The target was a polymer-forming cytoskeletal protein from a Planctomycetota bacterium, possibly just one domain of it: MSRFLALLALGVAGTMVSAGDLRIDGRLELKVDDNGEVRKNGRLVAKFDKNGEIRVSGRLVGKIESDGDIRESGRLVAKVSNNGEVRRNGSLLGRIETDGDVRKDGKLIGKGAGIDRRHLAVLMFTDLVPWR

The starting binder was an antibody Fv: VH: EVQLQESGPSLVKPSQTLSLTCSVTGDSITTLSWSWIRKFPGNKLEYMGYISSEDSTSYHPSLKSRISITRDTSKNQHYLQLSSVTTEDTATYYCANRSSDYWGEGTLVTVSA VL: DIVLTQSPATLSVTPGDSVSLSCRASQSVGGFLHWYQQKSHESPRLLIKYASESESGIPSRFSGSGSGTDFTLSINSVETEDFGMYFCQQLRGLPATFGGGTKLEIK

Predicted starting complex, target first:
């Protein structure tokens, strides 16, 4: 299977395309597709809308701002910085590298190549999407 | 098909800087992360570091004071520089993509007075 | 650094034998472990990713198992093309590290 589709999707005019497999502790747990749908074992568990809204079973549960703020009903629950650090109230929760490696305390805890860092932060470092 | 080829000197004197080039064909280096790995005499492999598609780098801690990985997207090449070499840096040097499914052929570099 | 200890260091076999190669980590790496083959005068080739997933194009006689600290590469009915070095690599800790290798050689 070719990675050409993921490369083309990254080039769409100003829209961040997010698609890939999320592995946690080396096991495939979630799939994120290019329309923002998140699936576990084929079941839809969340949707990341293009406007930054996060939906679970059709309900708005949170929003990702363009500056990397992740909010629940207006309350900041995490922030993803441009250097890949994810923080809550100044405390470092973890780091997401450009290739989708997710680390906590220096240890690799997840790999999500092709998935937007902000989507990875929601899935790995917040409780907004109850997929576990 | 992505192909990688290392080039550079095969003999370097102690205290000099080792400089190697990885030339990539069949894809642009702007889309992937690129690594250098070396194999010492006795078959020990060491992951030296990588450069990302956004020019961020990650280096093996024991090398961080001596190593530089850079790239030139116009030439579709990435580079390894290792300063202040000693005979302990004698190894076969490979370039690879970070997921390690494409490897160069490797080039033996001997550090000797 | 996470140390990976491979055993045996050398395994002498006849084609058709089935073998298992061991990789043990000094601390848990979860399932973040890869297996590579390197034949004489060739570059390493990725065989198994994430402990048990075969890379595309790898013969089905190769399989991987394990998690945490104990991992096994199995070769069912070794073929003459399989002789060479086998390395494990962990991806959980920084730096990523390799095992010392197992040499698979003809008896």
């Amino acid at each position: 299977m070719s990675r050409f589709l993921a490369l083309l999707a990254l080039g769409v005019a100003g829209t961040m395309v997010s698609a890939g497999d999320l592995r946690i502790d080396g096991r495939l747990e979630l799939k994120v597709d290019d329309n923002g749908e998140v699936r576990k074992n084929g079941r839809l568990v969340a949707k990341f809308d293009k406007n930054g809204e996060i939906r679970v079973s059709g309900r708005l549960v949170g929003k990702i701002e363009s500056d990397g703020d992740i909010r629940e009903s207006g309350r900041l629950v995490a922030k993803v910085s441009n250097n890949g650090e994810v923080r809550r109230n100044g405390s470092l929760l973890g780091r997401i590298e450009t290739d989708g490696d997710v680390r906590k305390d220096g240890k690799l805890i997840g790999k999500g190549a092709g998935i937007d860092r902000r989507h990875l932060a929601v899935l790995m470092f917040t409780d907004l999407v109850p997929w576990r | 098909e992505v192909q990688l080829q290392e080039s550079g000197p095969s003999l370097v004197k102690p205290s000099q800087t080792l400089s190697l080039t990885c030339s990539v064909t069949g894809d642009s280096i702007t889309t992937l992360s690129w690594s250098w790995i070396r194999k010492f005499p006795g078959n020990k492999l060491e992951y030296m570091g990588y450069i990302s598609s956004e020019d961020s780098t990650s280096y093996h801690p024991s090398l961080k004071s001596r190593i530089s990985i850079t790239r030139d997207t116009s030439k579709n090449q990435h580079y390894l520089q290792l300063s202040s070499v000693t005979t302990e840096d004698t190894a076969t040097y490979y370039c690879a993509n970070r997921s390690s499914d494409y490897w160069g052929e490797g080039t033996l570099v001997t550090v000797s007075a | 650094d996470i140390v990976l200890t491979q055993s045996p260091a050398t395994l002498s076999v006849t084609p058709g034998d089935s073998v298992s190669l061991s990789c043990r980590a000094s601390q848990s790496v979860g399932g973040f472990l890869h297996w590579y083959q390197q034949k004489s005068h060739e570059s390493p080739r990725l065989l198994i990713k994430y402990a048990s997933e075969s890379e595309s194009g790898i013969p089905s006689r190769f399989s991987g198992s394990g998690s945490g600290t104990d991992f096994t590469l199995s070769i069912n009915s070794v073929e003459t093309e399989d002789f060479g070095m086998y390395f494990c690599q962990q991806l959980r800790g920084l730096p990523a590290t390799f095992g010392g290798g197992t040499k698979l050689e003809i008896k």

Binder residues are marked HC (heavy chain) or LC (light chain) and numbered sequentially along each chain. Unmarked residues belong to the target. All structures and binding effects here were computed rather than measured, so they may be mistaken.

The site was mostly strands and loops. On one side, the acidic cluster of Glu97, Asp99 and Asp101 formed salt bridges with HC Arg98, while HC Tyr50 hydrogen-bonded to Glu97 and HC Ser33 to Asp99. On the other, LC Phe32 lay against Asp25, Gly26 and the stretch from Leu108 to Lys111. LC Arg92 paired with Asp25, LC Glu53 paired with Arg23, and LC Tyr50 rested on Arg23 and Lys111. Each variant was made from, and compared with, the best design so far, the incumbent.

## Variant 1: HC 98

The predicted binding outcome for HC p.Arg98Lys, relative to the starting design, was a gain. In CDR-H3, lysine kept all three of arginine's salt bridges, to Glu97, Asp99 and Asp101, although it sat near the like charge of Arg103. Next door, HC Ser99 picked up a hydrogen bond to Lys111. The compact ammonium group may have fitted the cluster better than a broad guanidinium, letting the loop settle. This variant became the incumbent.

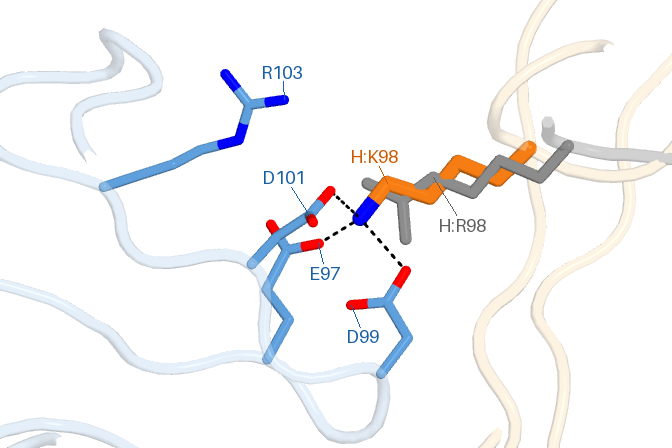
HC p.Arg98Lys is shown with target Glu97, Asp99, Asp101 and Arg103, with the old side chain gray, the new one orange and the target's residues blue. The close-ups each come from a single predicted structure, whose polar contacts are dashed; the text follows the consensus of the predictions, so the two can differ.

## Variant 2: HC 26, LC 32 and 92

The computed effect of HC p.Gly26Ala / LC p.Phe32Glu / LC p.Arg92Lys on binding was strongly unfavorable. The complex could not be modelled with confidence, so there were no new contacts to read. HC Gly26 had made no lasting contact, whereas both LC positions were central. Replacing a well-packed aromatic ring with a carboxylate near Asp25 was a plausible culprit, but no swap was tested alone. All three were dropped.

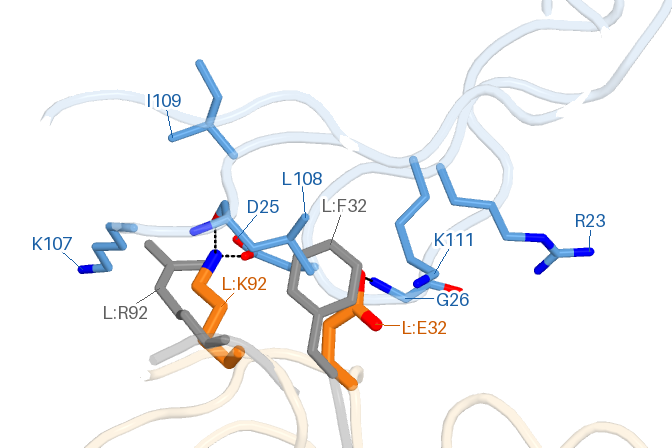
LC p.Phe32Glu / LC p.Arg92Lys are shown with target residues including Asp25, Gly26, Leu108 and Lys111.

## Variant 3: HC 28

Carrying HC p.Ser28Glu, the binder was predicted to bind about as well as the incumbent. The CDR-H1 serine had no consistent partner. Glutamate reached Phe4 and Leu5 and hydrogen-bonded to the Leu5 backbone, but these contacts outside the main site apparently added little. Serine stayed.

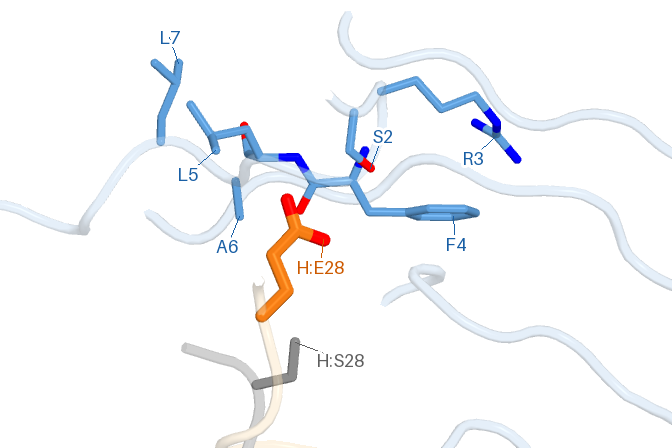
HC p.Ser28Glu is shown with target Ser2 through Leu7.

## Variant 4: HC 99

For HC p.Ser99Glu, the modelled outcome against the incumbent was a loss. Serine's hydrogen bond to Lys111 became a salt bridge, but the new carboxylate also lay close to Asp99 and Asp101. Repulsion from that pair probably outweighed the extra attraction, and the swap was discarded.

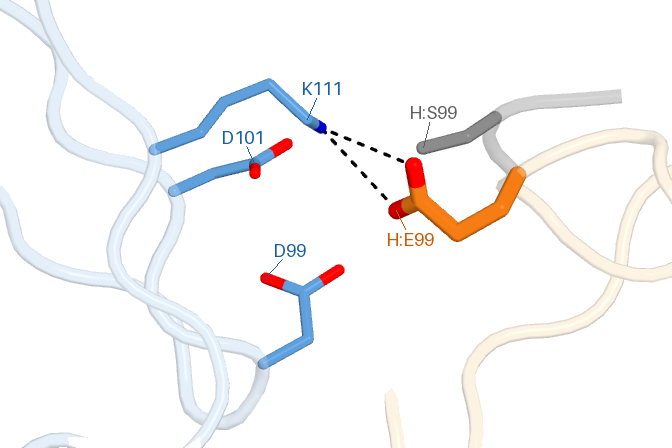
HC p.Ser99Glu is shown with target Asp99, Asp101 and Lys111.

## Variant 5: LC 30

The predicted effect of LC p.Gly30Ala was favorable. Glycine in CDR-L1 had only grazed Asp25, whereas alanine packed against it. The binder shifted on the target, and LC Phe32 lost its contact with Gly110. The methyl group may have filled a small gap or stiffened the loop, since alanine allows fewer backbone conformations than glycine. The swap joined HC Lys98 in the incumbent.

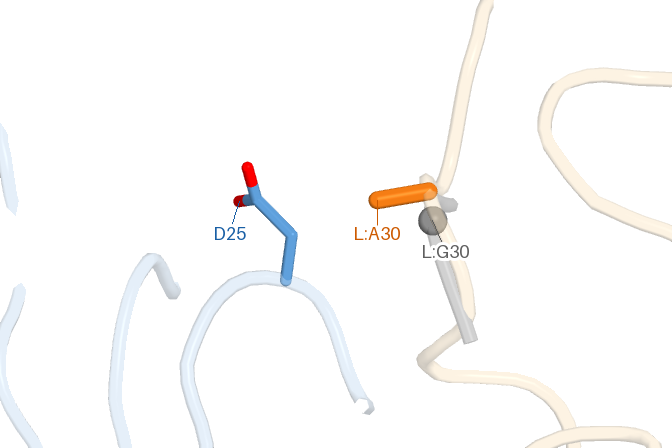
LC p.Gly30Ala is shown with target Asp25.

## Variant 6: LC 31

With LC p.Gly31Ser, expected binding was essentially no different from the incumbent's. The backbone-to-backbone hydrogen bond with Asp25 survived, and serine added some packing on Gly26. There was evidently room for a side chain, but this small polar one brought no clear benefit and was not kept.

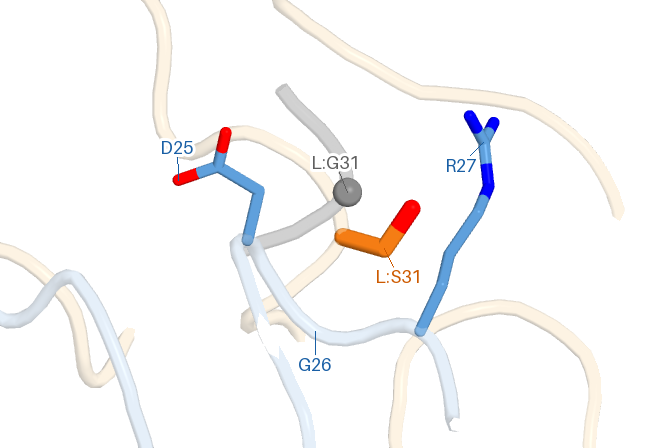
LC p.Gly31Ser is shown with target Asp25, Gly26 and Arg27.

## Variant 7: HC 99

HC p.Ser99Arg came out as a predicted loss against the incumbent. Arginine gave up the hydrogen bond to Lys111 and found no stable partner, despite the acids nearby. Together with the glutamate result, this suggested that a long charged side chain of either sign suited a spot between Lys111 and the aspartates poorly. Serine was retained.

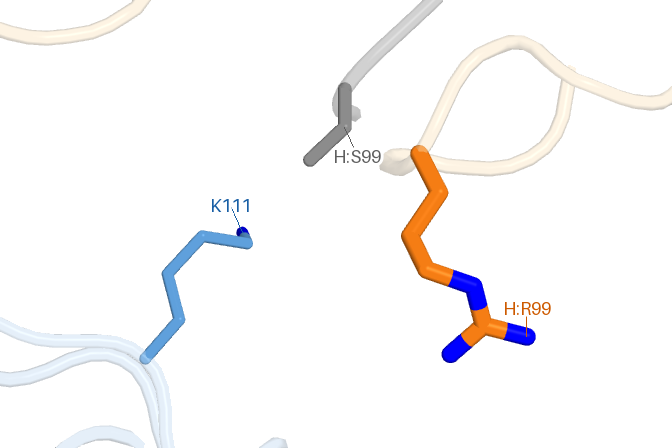
HC p.Ser99Arg is shown with target Lys111.

## Variant 8: LC 31, 32 and 92

The computed effect of LC p.Gly31Leu / LC p.Phe32Trp / LC p.Arg92Tyr on binding was favorable. LC Leu31 preserved the backbone bond to Asp25 and packed against Gly26 and Arg27. LC Trp32 covered everything the phenylalanine had, added Arg23 and Gly110, and hydrogen-bonded to the Leu108 backbone, something an indole can do and a phenyl ring cannot.

In CDR-L3, LC Tyr92 gave up arginine's salt bridge to Asp25 and its side-chain bond to the Leu108 backbone. It kept the main-chain bonds to Arg103 and Leu108 and lay against Lys107 and Leu108. The binder shifted, and LC Gln27 lost a hydrogen bond to Lys107. Broader packing seemed to outweigh the lost polar contacts, though the credit could not be divided among the swaps. All three entered the incumbent.

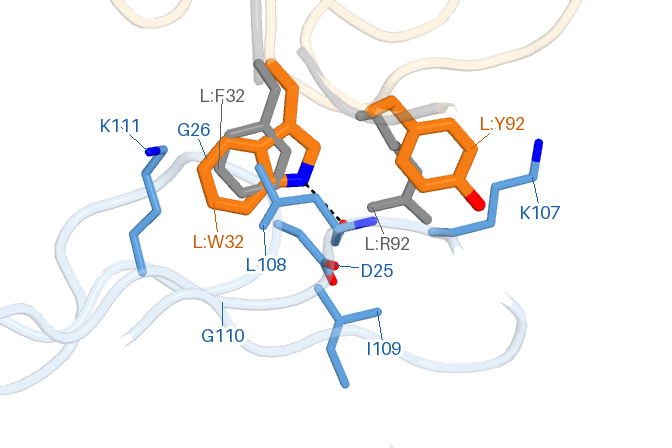
LC p.Phe32Trp / LC p.Arg92Tyr are shown with target Asp25, Gly26 and Lys107 through Lys111, with the old binder laid onto the new pose.

## Variant 9: HC 26, 27 and 50

Carrying HC p.Gly26Ile / HC p.Asp27Val / HC p.Tyr50His, the binder was predicted to be roughly the incumbent's equal. None of the new residues held a contact with the target. HC Asp27's faint touch on Ala9 disappeared, as did HC Tyr50's hydrogen bond to Glu97. The binder moved, and HC Ser33 regained its original bond to Asp99, perhaps compensating. The incumbent stood.

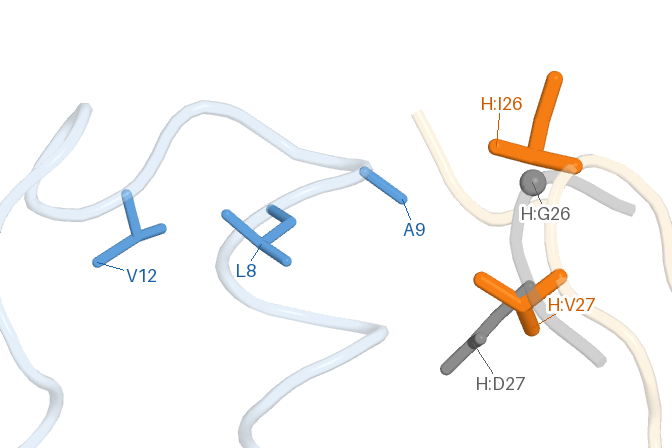
HC p.Asp27Val / HC p.Gly26Ile are shown with target Leu8, Ala9 and Val12.

## Variant 10: HC 99

The modelled outcome for HC p.Ser99Thr, set against the incumbent, was a wash. Threonine only brushed Lys111, where serine had hydrogen-bonded to it. Losing that bond alone therefore seemed insufficient to explain the glutamate and arginine results, and staying small and uncharged probably mattered more. Serine remained.

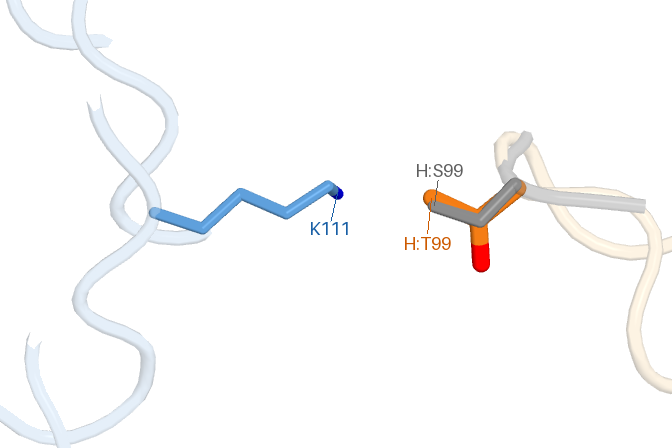
HC p.Ser99Thr is shown with target Lys111.

## Variant 11: HC 50

The predicted effect of HC p.Tyr50Trp was close to null. In CDR-H2, tryptophan packed against Glu97 in place of tyrosine's hydrogen bond. As with the histidine-containing variant, that bond looked dispensable, but the larger ring offered no advantage and was not adopted.

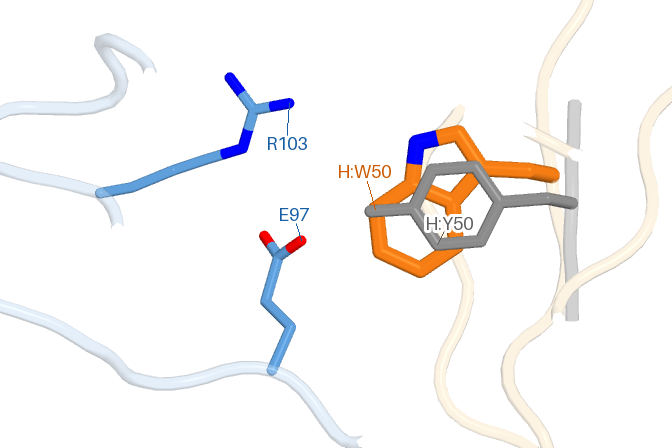
HC p.Tyr50Trp is shown with target Glu97 and Arg103.

## Variant 12: HC 98, LC 32 and 92

With HC p.Lys98Arg / LC p.Trp32Phe / LC p.Tyr92Arg, the binder was predicted to be far weaker than the incumbent. No reliable bound arrangement emerged. The swaps removed the lysine from the acidic cluster and both large LC rings from around Leu108.

Yet all three restored starting residues, leaving only LC Ala30 and LC Leu31 changed from the original. The contacts did not explain so steep a fall. Possibly the altered CDR-L1 depended on the residues introduced with it. The reversions were rejected.

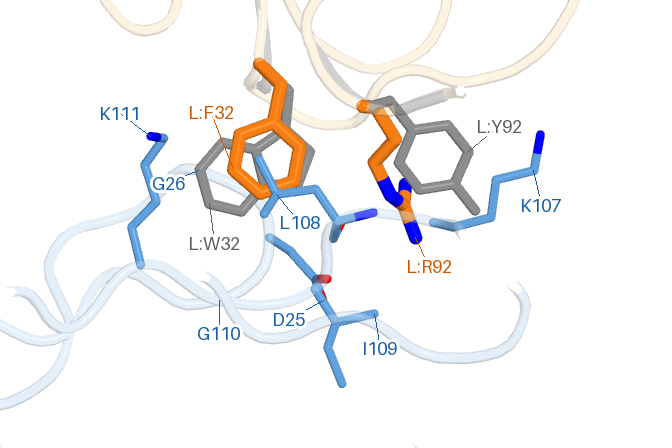
LC p.Trp32Phe / LC p.Tyr92Arg are shown with target Asp25, Gly26 and Lys107 through Lys111, with the variant laid onto the earlier design's pose.

## Variant 13: HC 31, LC 30 and 50

For HC p.Thr31Gln / LC p.Ala30Phe / LC p.Tyr50Phe, the computed outcome was neither a gain nor a loss. HC Gln31 lost threonine's marginal contact with Ala9. LC Phe30 packed on Asp25 as alanine had, and LC Phe50 still lay against Arg23 and Lys111. This suggested that extra bulk at LC 30 added little and that the LC Tyr50 hydroxyl was expendable. Nothing was carried forward.

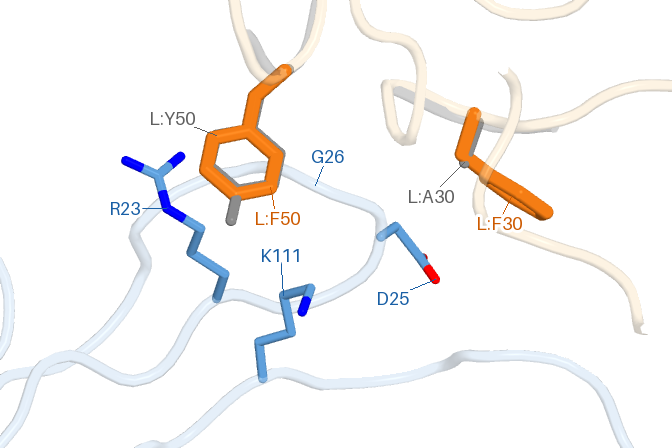
LC p.Tyr50Phe / LC p.Ala30Phe are shown with target Arg23, Asp25, Gly26 and Lys111.

## Variant 14: HC 50, LC 50 and 53

The predicted effect of HC p.Tyr50Val / LC p.Tyr50Ile / LC p.Glu53Lys was strongly unfavorable. The binder could not be placed confidently on the target. The swaps removed one ring beside Glu97 and another against Arg23 and Lys111, and reversed the charge of Arg23's salt-bridge partner in CDR-L2. Repulsion and lost packing were both plausible causes, but could not be separated. The incumbent was kept.

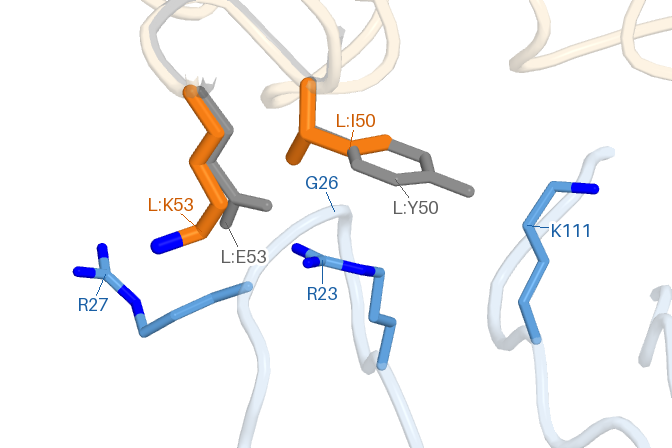
LC p.Tyr50Ile / LC p.Glu53Lys are shown with target Arg23, Gly26, Arg27 and Lys111, with the variant laid onto the earlier design's pose.

## The resulting design

The best design overall was variant 8, carrying HC p.Arg98Lys / LC p.Gly30Ala / LC p.Gly31Leu / LC p.Phe32Trp / LC p.Arg92Tyr. It was predicted to bind far better than the start, with a confidently modelled interface. At its edge, HC Ser53 and HC Glu54 met Thr98, and HC Glu54 formed a salt bridge with Arg117.

Its sequence was: VH: EVQLQESGPSLVKPSQTLSLTCSVTGDSITTLSWSWIRKFPGNKLEYMGYISSEDSTSYHPSLKSRISITRDTSKNQHYLQLSSVTTEDTATYYCANKSSDYWGEGTLVTVSA VL: DIVLTQSPATLSVTPGDSVSLSCRASQSVALWLHWYQQKSHESPRLLIKYASESESGIPSRFSGSGSGTDFTLSINSVETEDFGMYFCQQLYGLPATFGGGTKLEIK

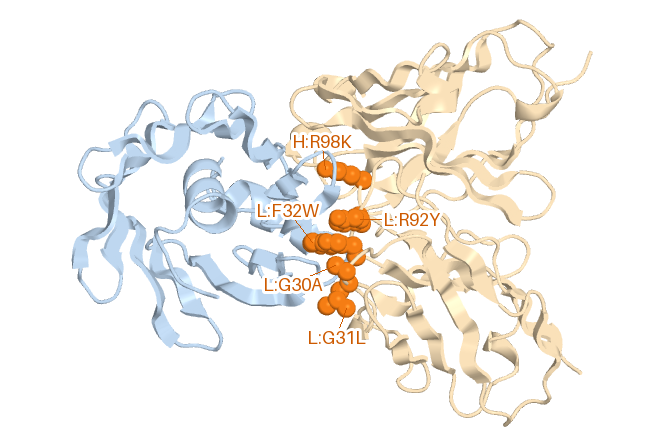
The whole final complex is shown with the target pale blue, the binder pale orange and the side chains that differ from the start as orange spheres.

## What this target wants

On the heavy chain, the predictions favored a positive charge at HC 98 facing Glu97, Asp99 and Asp101, with lysine ahead of arginine. Beside it, they favored a small uncharged residue at HC 99. HC 50 tolerated different rings, and the CDR-H1 swaps brought no evident benefit.

On the light chain, they favored close packing around Asp25, Gly26 and Lys107 through Lys111. That meant alanine over glycine at LC 30, and LC Leu31, LC Trp32 and LC Tyr92 as a set, with the backbone bonds to Asp25, Arg103 and Leu108 intact. An aromatic at LC 50 and an acid at LC 53 complemented Arg23.

The clearest thing to avoid was a long charged side chain at HC 99. On less direct evidence from combined swaps, the predictions also argued against an acid at LC 32, a positive charge at LC 53, removing the rings from both positions 50, and partly undoing the light-chain set.